The target was a SiaC family regulatory phosphoprotein domain-containing protein from Bacteroidota: MSKFLLLESKNSPRICFDPNNNDFEISGRSFPENAERFYEGALDWINNYTAESDSKIEVNFMLQYVSSSSVICVLQILKAFEDLKGRGGDVSIHWKHQSDDEDILATGEDLASLTNLDFEYSTF

The starting binder was a nanobody, numbered sequentially along its chain: QVQLVETGGGLVQPGGSLRLSCTASGFTDDSDVFTWYRQAPGKQRELVAVISVENDYINYTDSVRGRFTISRDNTKNMVYLQMNSLKPEDTAVYYCNVIGRSSWGQGTQVTVSS

Predicted structure:
Amino acid sequence: MSKFLLLESKNSPRICFDPNNNDFEISGRSFPENAERFYEGALDWINNYTAESDSKIEVNFMLQYVSSSSVICVLQILKAFEDLKGRGGDVSIHWKHQSDDEDILATGEDLASLTNLDFEYSTF
Amino acid sequence: QVQLVETGGGLVQPGGSLRLSCTASGFTDDSDVFTWYRQAPGKQRELVAVISVENDYINYTDSVRGRFTISRDNTKNMVYLQMNSLKPEDTAVYYCNVIGRSSWGQGTQVTVSS
């Protein structure tokens, strides 16, 4: 399946879903004016992705800021990966936060409690 | 800028009910994602329930699902937590907040004891 790539902008994160290189990353700052529209393509990609092999997917979140409207879209992204895990994918989450950013860490912990995905935490 | 005040806690017997209220003052946005958390003595604060009206989304942690109901009054910056079938394990200070905000109010004490 072709990779999905959105380049980082001032208000929107970089998104890369590249199964051929096992590179799954969302990074940057997320406060787009229409979060649902921005994340729509990423959600569609995950929903159409077929994990036929025993691939192991680690999705890396490296966010410096997440607006309230983005939080729900990120949760929908996580739910889409949870559904992929339910279809036989081996999916885990690596939630990264800047060492002095308690709000991003707390956001990750909140989102983890709303899913059945395995989260690892680290700093960047 | 926004301030959140929790009320409605109290002492109740097992099997009883309480309704907590969260009053928001200052500016809130319809996109804000409101939460209820709780913290029992000597334990970490844990998420209980979440609501986003703009995204038509409600969810709960497993330990309260089916017993607690979160709601928001869109006309009056108010968020509620209806707690039914209360258990001693629900004893905690309850806080409301907005996801991504690290500041906390004083909370409201809920004590479930016979």

The site lay on the target's helices, where hydrophobic V71, I72, L75, L111 and L114 sat among polar S68, S69, T107 and S113 and acidic E102, D103 and D110. Binder residues V33, S52, N55 and Y57 gathered around I72, I99 rested on V71, and L47 and V50 met L114. The binder's Y37 hydrogen-bonded to D110, and its S102 to D103.

None of these binders was made or assayed, so all structures and outcomes are computed. Each trial altered the incumbent, the best design so far, and was compared with it.

The first trial combined S52N in the binder's CDR2 with I99V and G100R in CDR3. S52 had touched the target's I72, I99 had touched V71, and G100 had grazed D103 and T107. Within the binder, these changes decreased predicted affinity. The variant could not be placed reliably on the target, and no single change could be blamed.

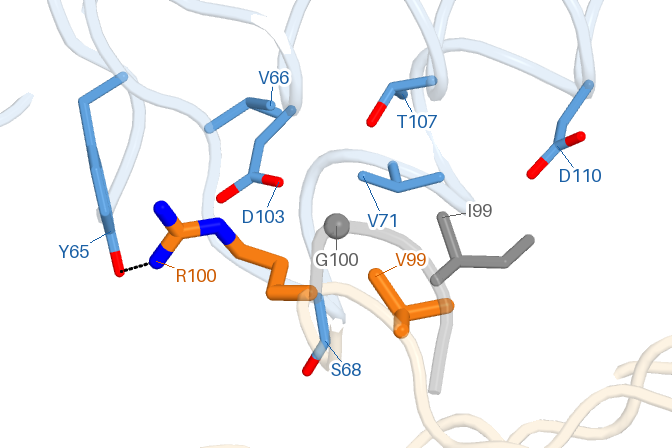
G100R and I99V near target V71, D103, T107 and D110, with old side chains in gray, new ones in orange and target residues in blue. Throughout, dashed lines are the polar contacts of just the one model drawn; only those that persist from model to model count as bonds in the text.

The second trial made I99G alone, removing the side chain that lay against the target's V71. All told, the variant was predicted to bind more weakly. Its position on the target became uncertain. Glycine offers no hydrophobic surface and loosens a loop, and either effect could have been responsible.

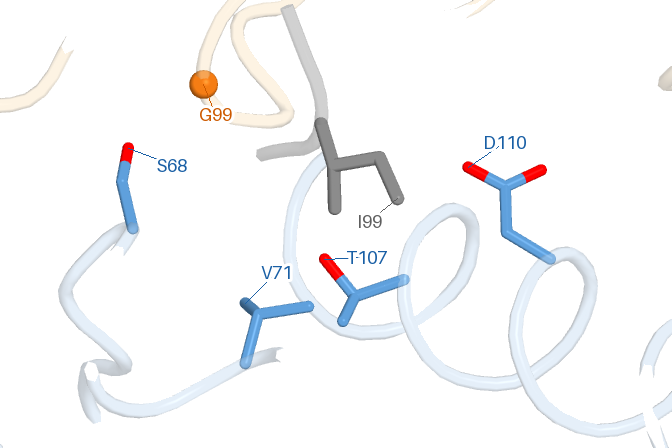
I99G laid onto the earlier design's pose, near target S68, V71, T107 and D110.

The third trial, G100D, put an acid where glycine had skimmed the target's D103 and T107. The computed verdict was an impaired binder, with no dependable binding arrangement. Nearby target acids may have repelled the aspartate, or the loop may have had little room for any side chain here.

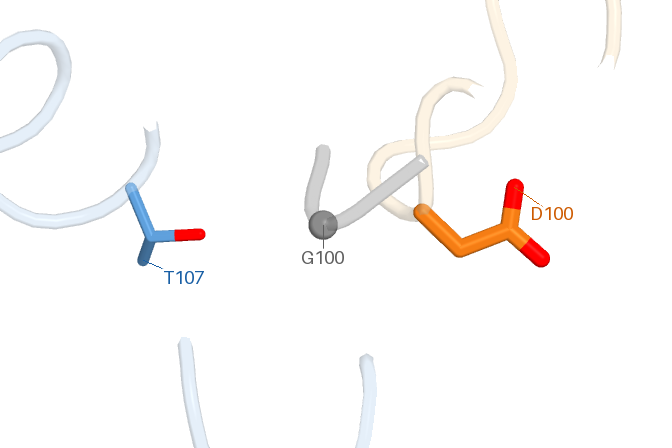
G100D beside target T107.

The fourth trial joined Y57W and N59L in CDR2 with G100L. Y57 had covered the target's I72 and L75, N59 had brushed K79, and G100 had lain at the edge of D103 and T107. These changes sharply decreased predicted affinity, and no convincing complex emerged. Basic, acidic and hydrophobic replacements for G100 had now all appeared in weaker designs, consistent with a need for glycine, though only aspartate was tried alone.

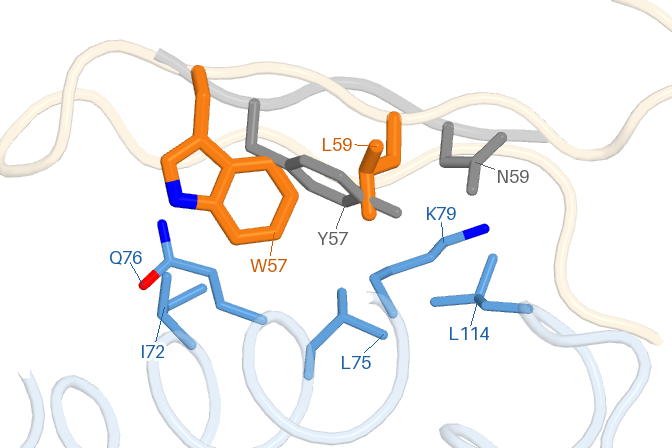
Y57W and N59L near target I72, L75, K79 and L114.

The fifth trial introduced V33I, N55F and I99F, one in each CDR. V33 had touched the target's S68 and I72, N55 had touched I72, and I99 had touched V71. All told, the variant was predicted to bind far more strongly, and it became the incumbent.

F99 reached beyond V71 to D110, L111 and L114, F55 spread over S68, S69 and I72, and I33 held only I72. Elsewhere, the binder's L47 gained target S113 and its S102 gained E102, while S52 left I72. The broad rings probably buried more of the helical surface, but the credit belonged to the three changes together.

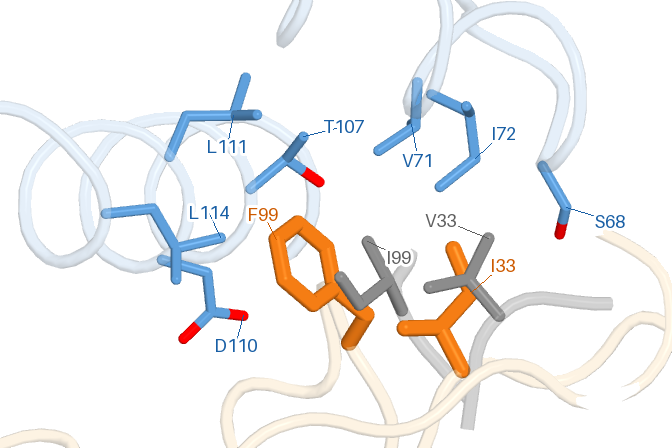
I99F and V33I among target S68, V71, I72, D110, L111 and L114.

The sixth trial made N59F in CDR2, where the asparagine now only grazed the target's L114. The computed verdict was an improved binder, and the change was carried forward. F59 settled against L114. A leucine cannot satisfy an amide's hydrogen-bonding groups, so a nonpolar ring was probably the better partner.

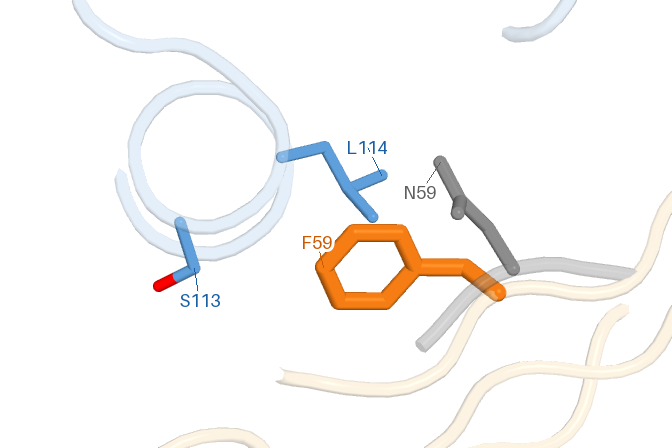
N59F beside target S113 and L114.

The seventh trial, Y57F, removed the hydroxyl from a CDR2 ring resting on the target's L75. The change left predicted affinity about the same, and the incumbent kept Y57. Phenylalanine preserved the L75 contact, suggesting that the hydroxyl added little.

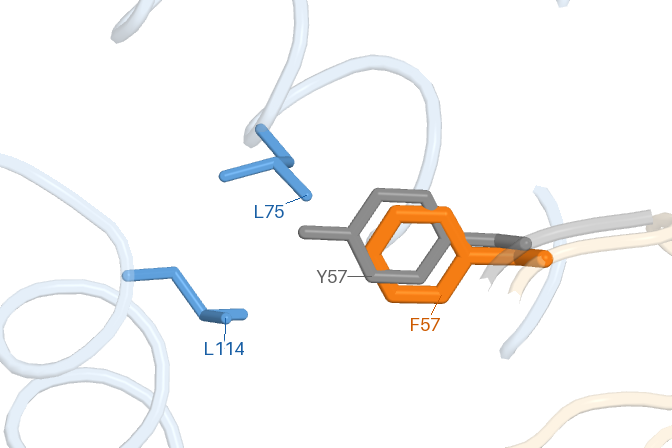
Y57F near target L75 and L114.

The eighth trial made T28I in CDR1, at a residue with no lasting hold on the target. All told, the variant was predicted to bind far more weakly. I28 also stayed clear of the target, but the binder's S102 lost a hydrogen bond to D103, while I33 gained contact with S68. An indirect shift in the loops was possible, though the contacts did not explain so large a loss.

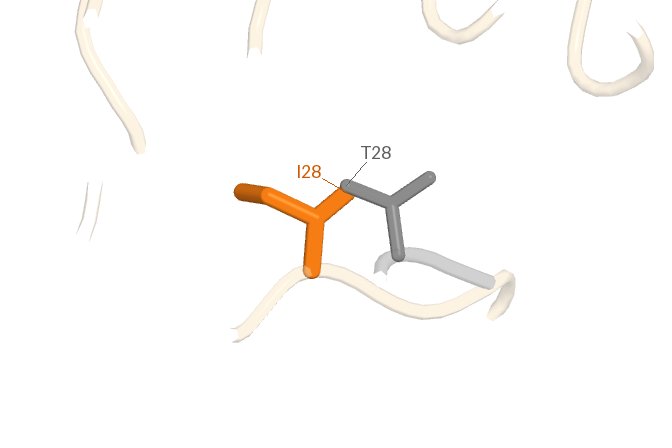
T28I, with no target residue close enough to be drawn.

The ninth trial, D32I, replaced a CDR1 acid that likewise had no regular partner on the target. The computed verdict was a roughly equivalent binder, and the incumbent stood. I32 found no partner either, so its hydrophobic surface probably had nothing on the target to cover.

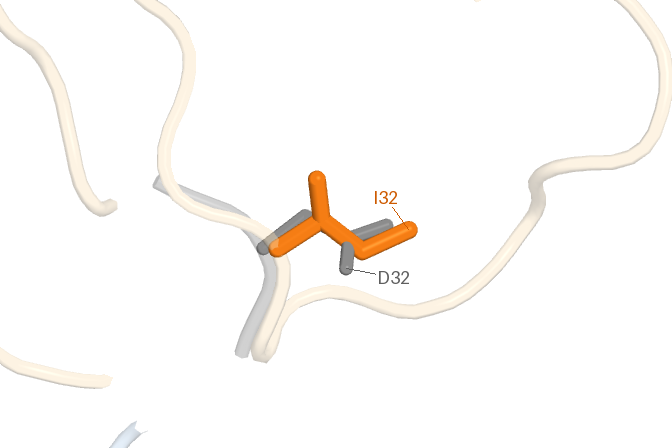
D32I, with no target residue near enough to be shown.

The tenth trial made F34M, another CDR1 residue without a stable target contact. Within the binder, the change increased predicted affinity, and the variant became the incumbent. M34 stayed out of the interface, but neighboring I33 added the target's S68 and V71 to its contact with I72. This position usually faces a nanobody's core, so a flexible methionine may have let the loop seat I33 better.

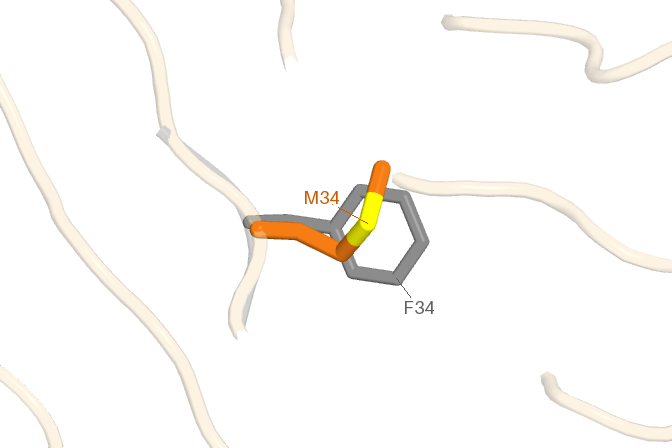
F34M, with no target residue within drawing range.

The eleventh trial was S102L in CDR3. The serine had nestled against the target's E102 and D103, hydrogen-bonding to D103 through both side chain and backbone. All told, the variant was predicted to bind far more weakly, and it could not be positioned with any certainty. Leucine has no hydroxyl to offer a carboxylate, and its bulk probably suited this acidic patch poorly.

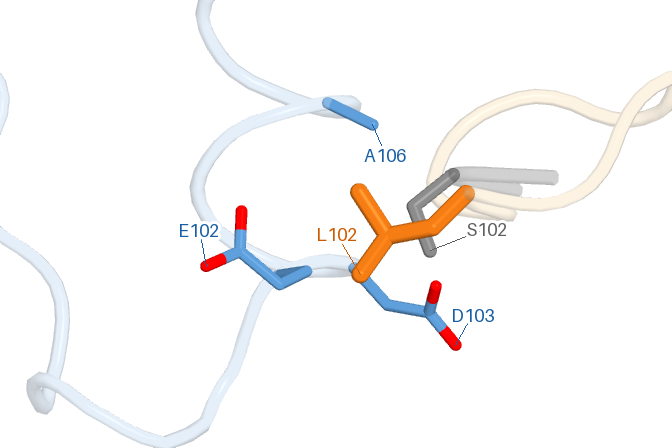
S102L laid onto the earlier design's pose, near target E102, D103 and A106.

The twelfth trial combined T28I, F55N and F99L. T28 had stood apart from the target, F55 had covered S68, S69 and I72, and F99 had spanned V71, D110, L111 and L114. The computed verdict was a severely impaired binder.

I28 remained out of contact. N55 hydrogen-bonded to S68 and kept S69 but lost I72, while L99 touched V71, T107 and D110 but neither leucine. The binder's Y37, L47 and S102 also lost packing against D110, S113 and E102, respectively. Reduced hydrophobic coverage was a plausible cause, but T28I had been very costly alone, so the blame could not be divided.

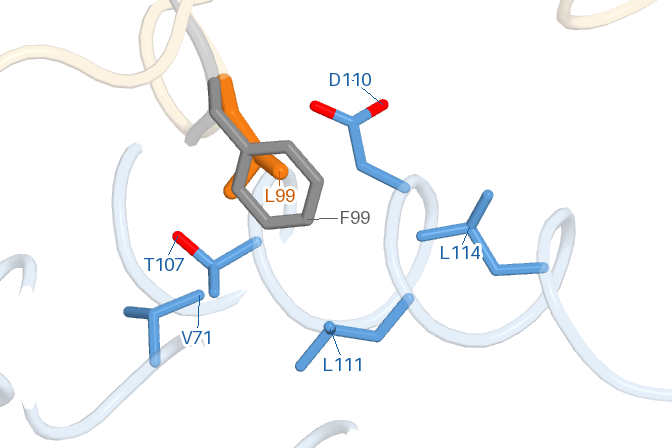
F99L near target V71, T107, D110, L111 and L114.

The thirteenth trial, F99R, put a positive charge in place of the ring spanning the target's V71, D110, L111 and L114. The change greatly decreased predicted affinity and left the binding geometry unresolved. Arginine might have paired with D110, but the rest of this patch was hydrophobic, and burying a charge there probably cost more than a salt bridge could return.

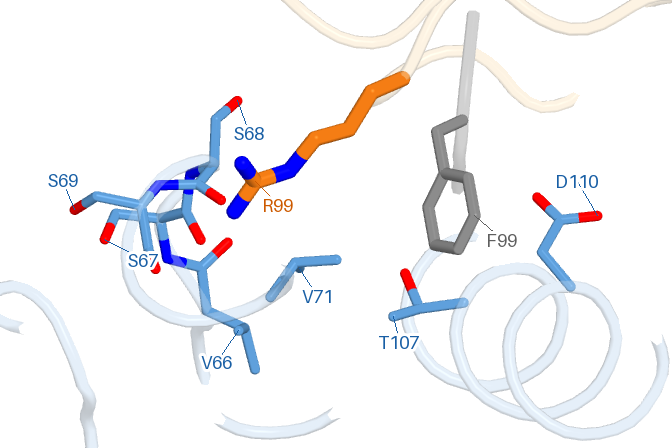
F99R laid onto the earlier design's pose, near target S68, V71, T107 and D110.

The fourteenth trial brought together I33F, F59M and F99K. I33 had touched the target's S68, V71 and I72, F59 had touched L114, and F99 had bridged V71, D110, L111 and L114. All told, the variant was predicted to bind far more weakly, with no trustworthy placement. Lysine probably shared arginine's difficulty, although crowding at position 33 or the loss of the ring at 59 could have contributed.

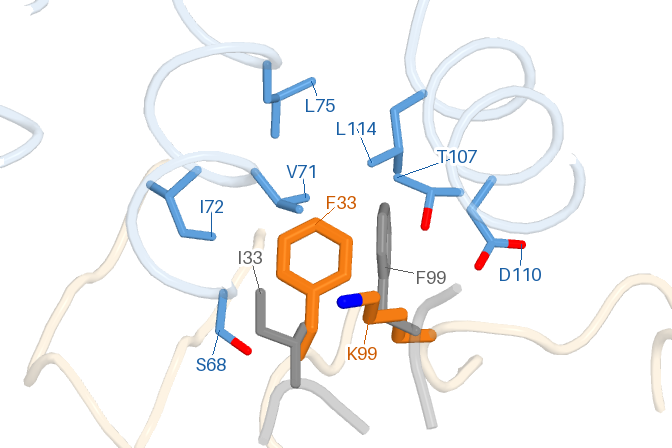
F99K and I33F near target S68, V71, I72, D110 and L114.

The fifteenth trial made F55W, F99L and S102D. F55 had lain over the target's S68, S69 and I72, F99 over V71, D110, L111 and L114, and S102 had bonded to D103. The computed verdict was a badly impaired binder whose orientation was unclear. An aspartate facing the target's E102 and D103 would be expected to meet repulsion, but its effect could not be separated from the size changes at 55 and 99.

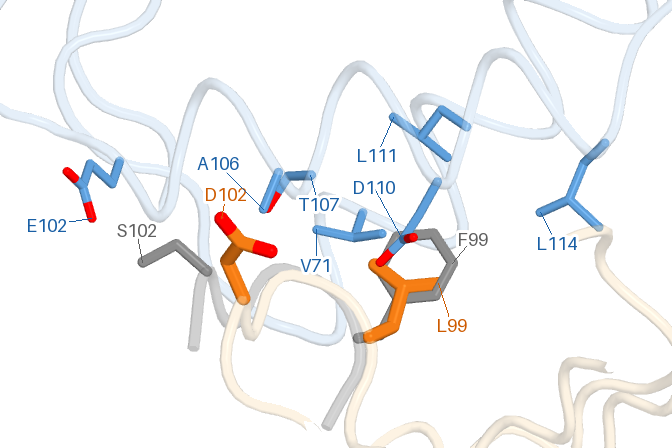
F99L and S102D near target V71, E102, D110, L111 and L114.

The sixteenth trial made F55I alone, replacing the CDR2 ring that covered the target's S68, S69 and I72. The change markedly decreased predicted affinity. I55 retained I72 but reached neither serine. Hydrophobicity alone thus seemed insufficient, and the ring's reach and flat shape probably mattered.

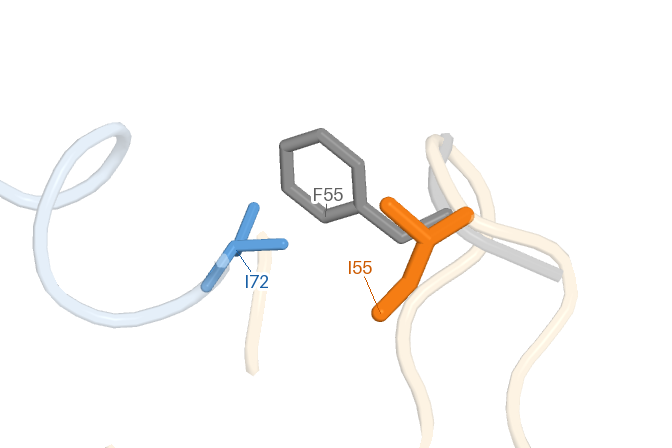
F55I beside target I72, with the old binder laid onto the new pose.

The seventeenth trial combined Y57D, F99E and S102G. Y57 had rested on the target's I72 and L75, F99 on V71, D110, L111 and L114, and S102 had hydrogen-bonded to D103. All told, the variant was predicted to bind far more weakly, and no credible arrangement was found. It brought acids to hydrophobic patches, one beside D110, and removed a bonding hydroxyl, any of which could have hurt.

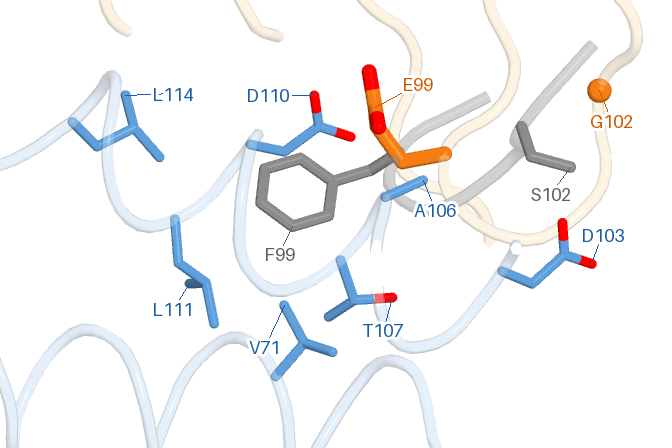
F99E and S102G laid onto the earlier design's pose, near target V71, D103, D110, L111 and L114.

The eighteenth trial made D32S, Y57L and F99W. D32 had just brushed the target's S68, Y57 had covered I72 and L75, and F99 had met V71, D110, L111 and L114. The computed verdict was a greatly impaired binder.

S32 made no persistent contact, L57 lost L75, and W99 lost L114. The binder shifted: L47 traded target S113 for D110, F55 left S68 and gained E36, F59 gained L75, and G100 lost a backbone hydrogen bond to D110. Tryptophan may have been too large for the spot, though it was not tried alone.

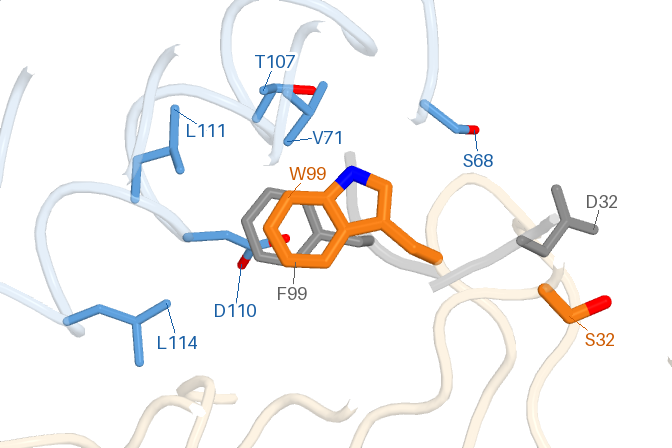
F99W and D32S near target S68, V71, D110, L111 and L114.

The best design overall came from the tenth trial and carried V33I, F34M, N55F, N59F and I99F. It was predicted to bind far more strongly than the starting nanobody, through a confidently modelled interface: QVQLVETGGGLVQPGGSLRLSCTASGFTDDSDIMTWYRQAPGKQRELVAVISVEFDYIFYTDSVRGRFTISRDNTKNMVYLQMNSLKPEDTAVYYCNVFGRSSWGQGTQVTVSS

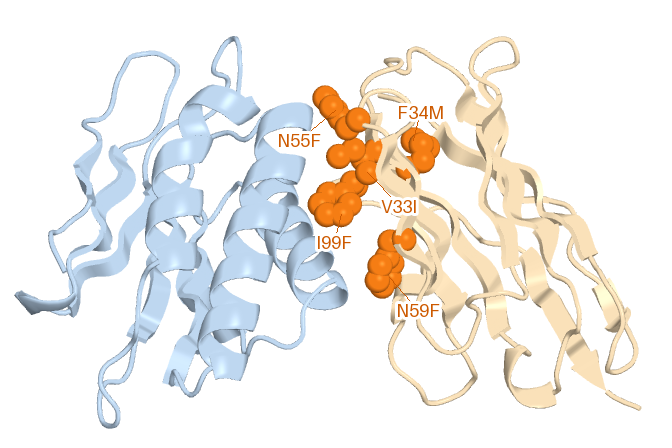
The whole final complex, with the target in pale blue, the binder in pale orange and side chains that differ from the start as orange spheres.

For this target, the predictions favored broad nonpolar coverage of the helices. At the center, binder F99 spanned V71, D110, L111 and L114, while F55 covered S68, S69 and I72. Phenylalanine was preferred at both, as every variant that replaced either ring fared much worse, though often alongside other changes. Around them, the models favored isoleucine at 33 against S68, V71 and I72, methionine next door at 34, tyrosine or phenylalanine at 57 against L75, and phenylalanine at 59 joining binder L47 on L114.

The target's polar residues were met by hydrogen bonds: binder Y37 and the G100 backbone to D110, S102 to D103, and the S31 backbone to S68. The predictions favored keeping glycine at 100 and serine at 102. They argued against charge or a missing side chain at 99, a smaller residue at 55, an acid at 100, leucine at 102, and isoleucine at 28, even though that position lay outside the interface.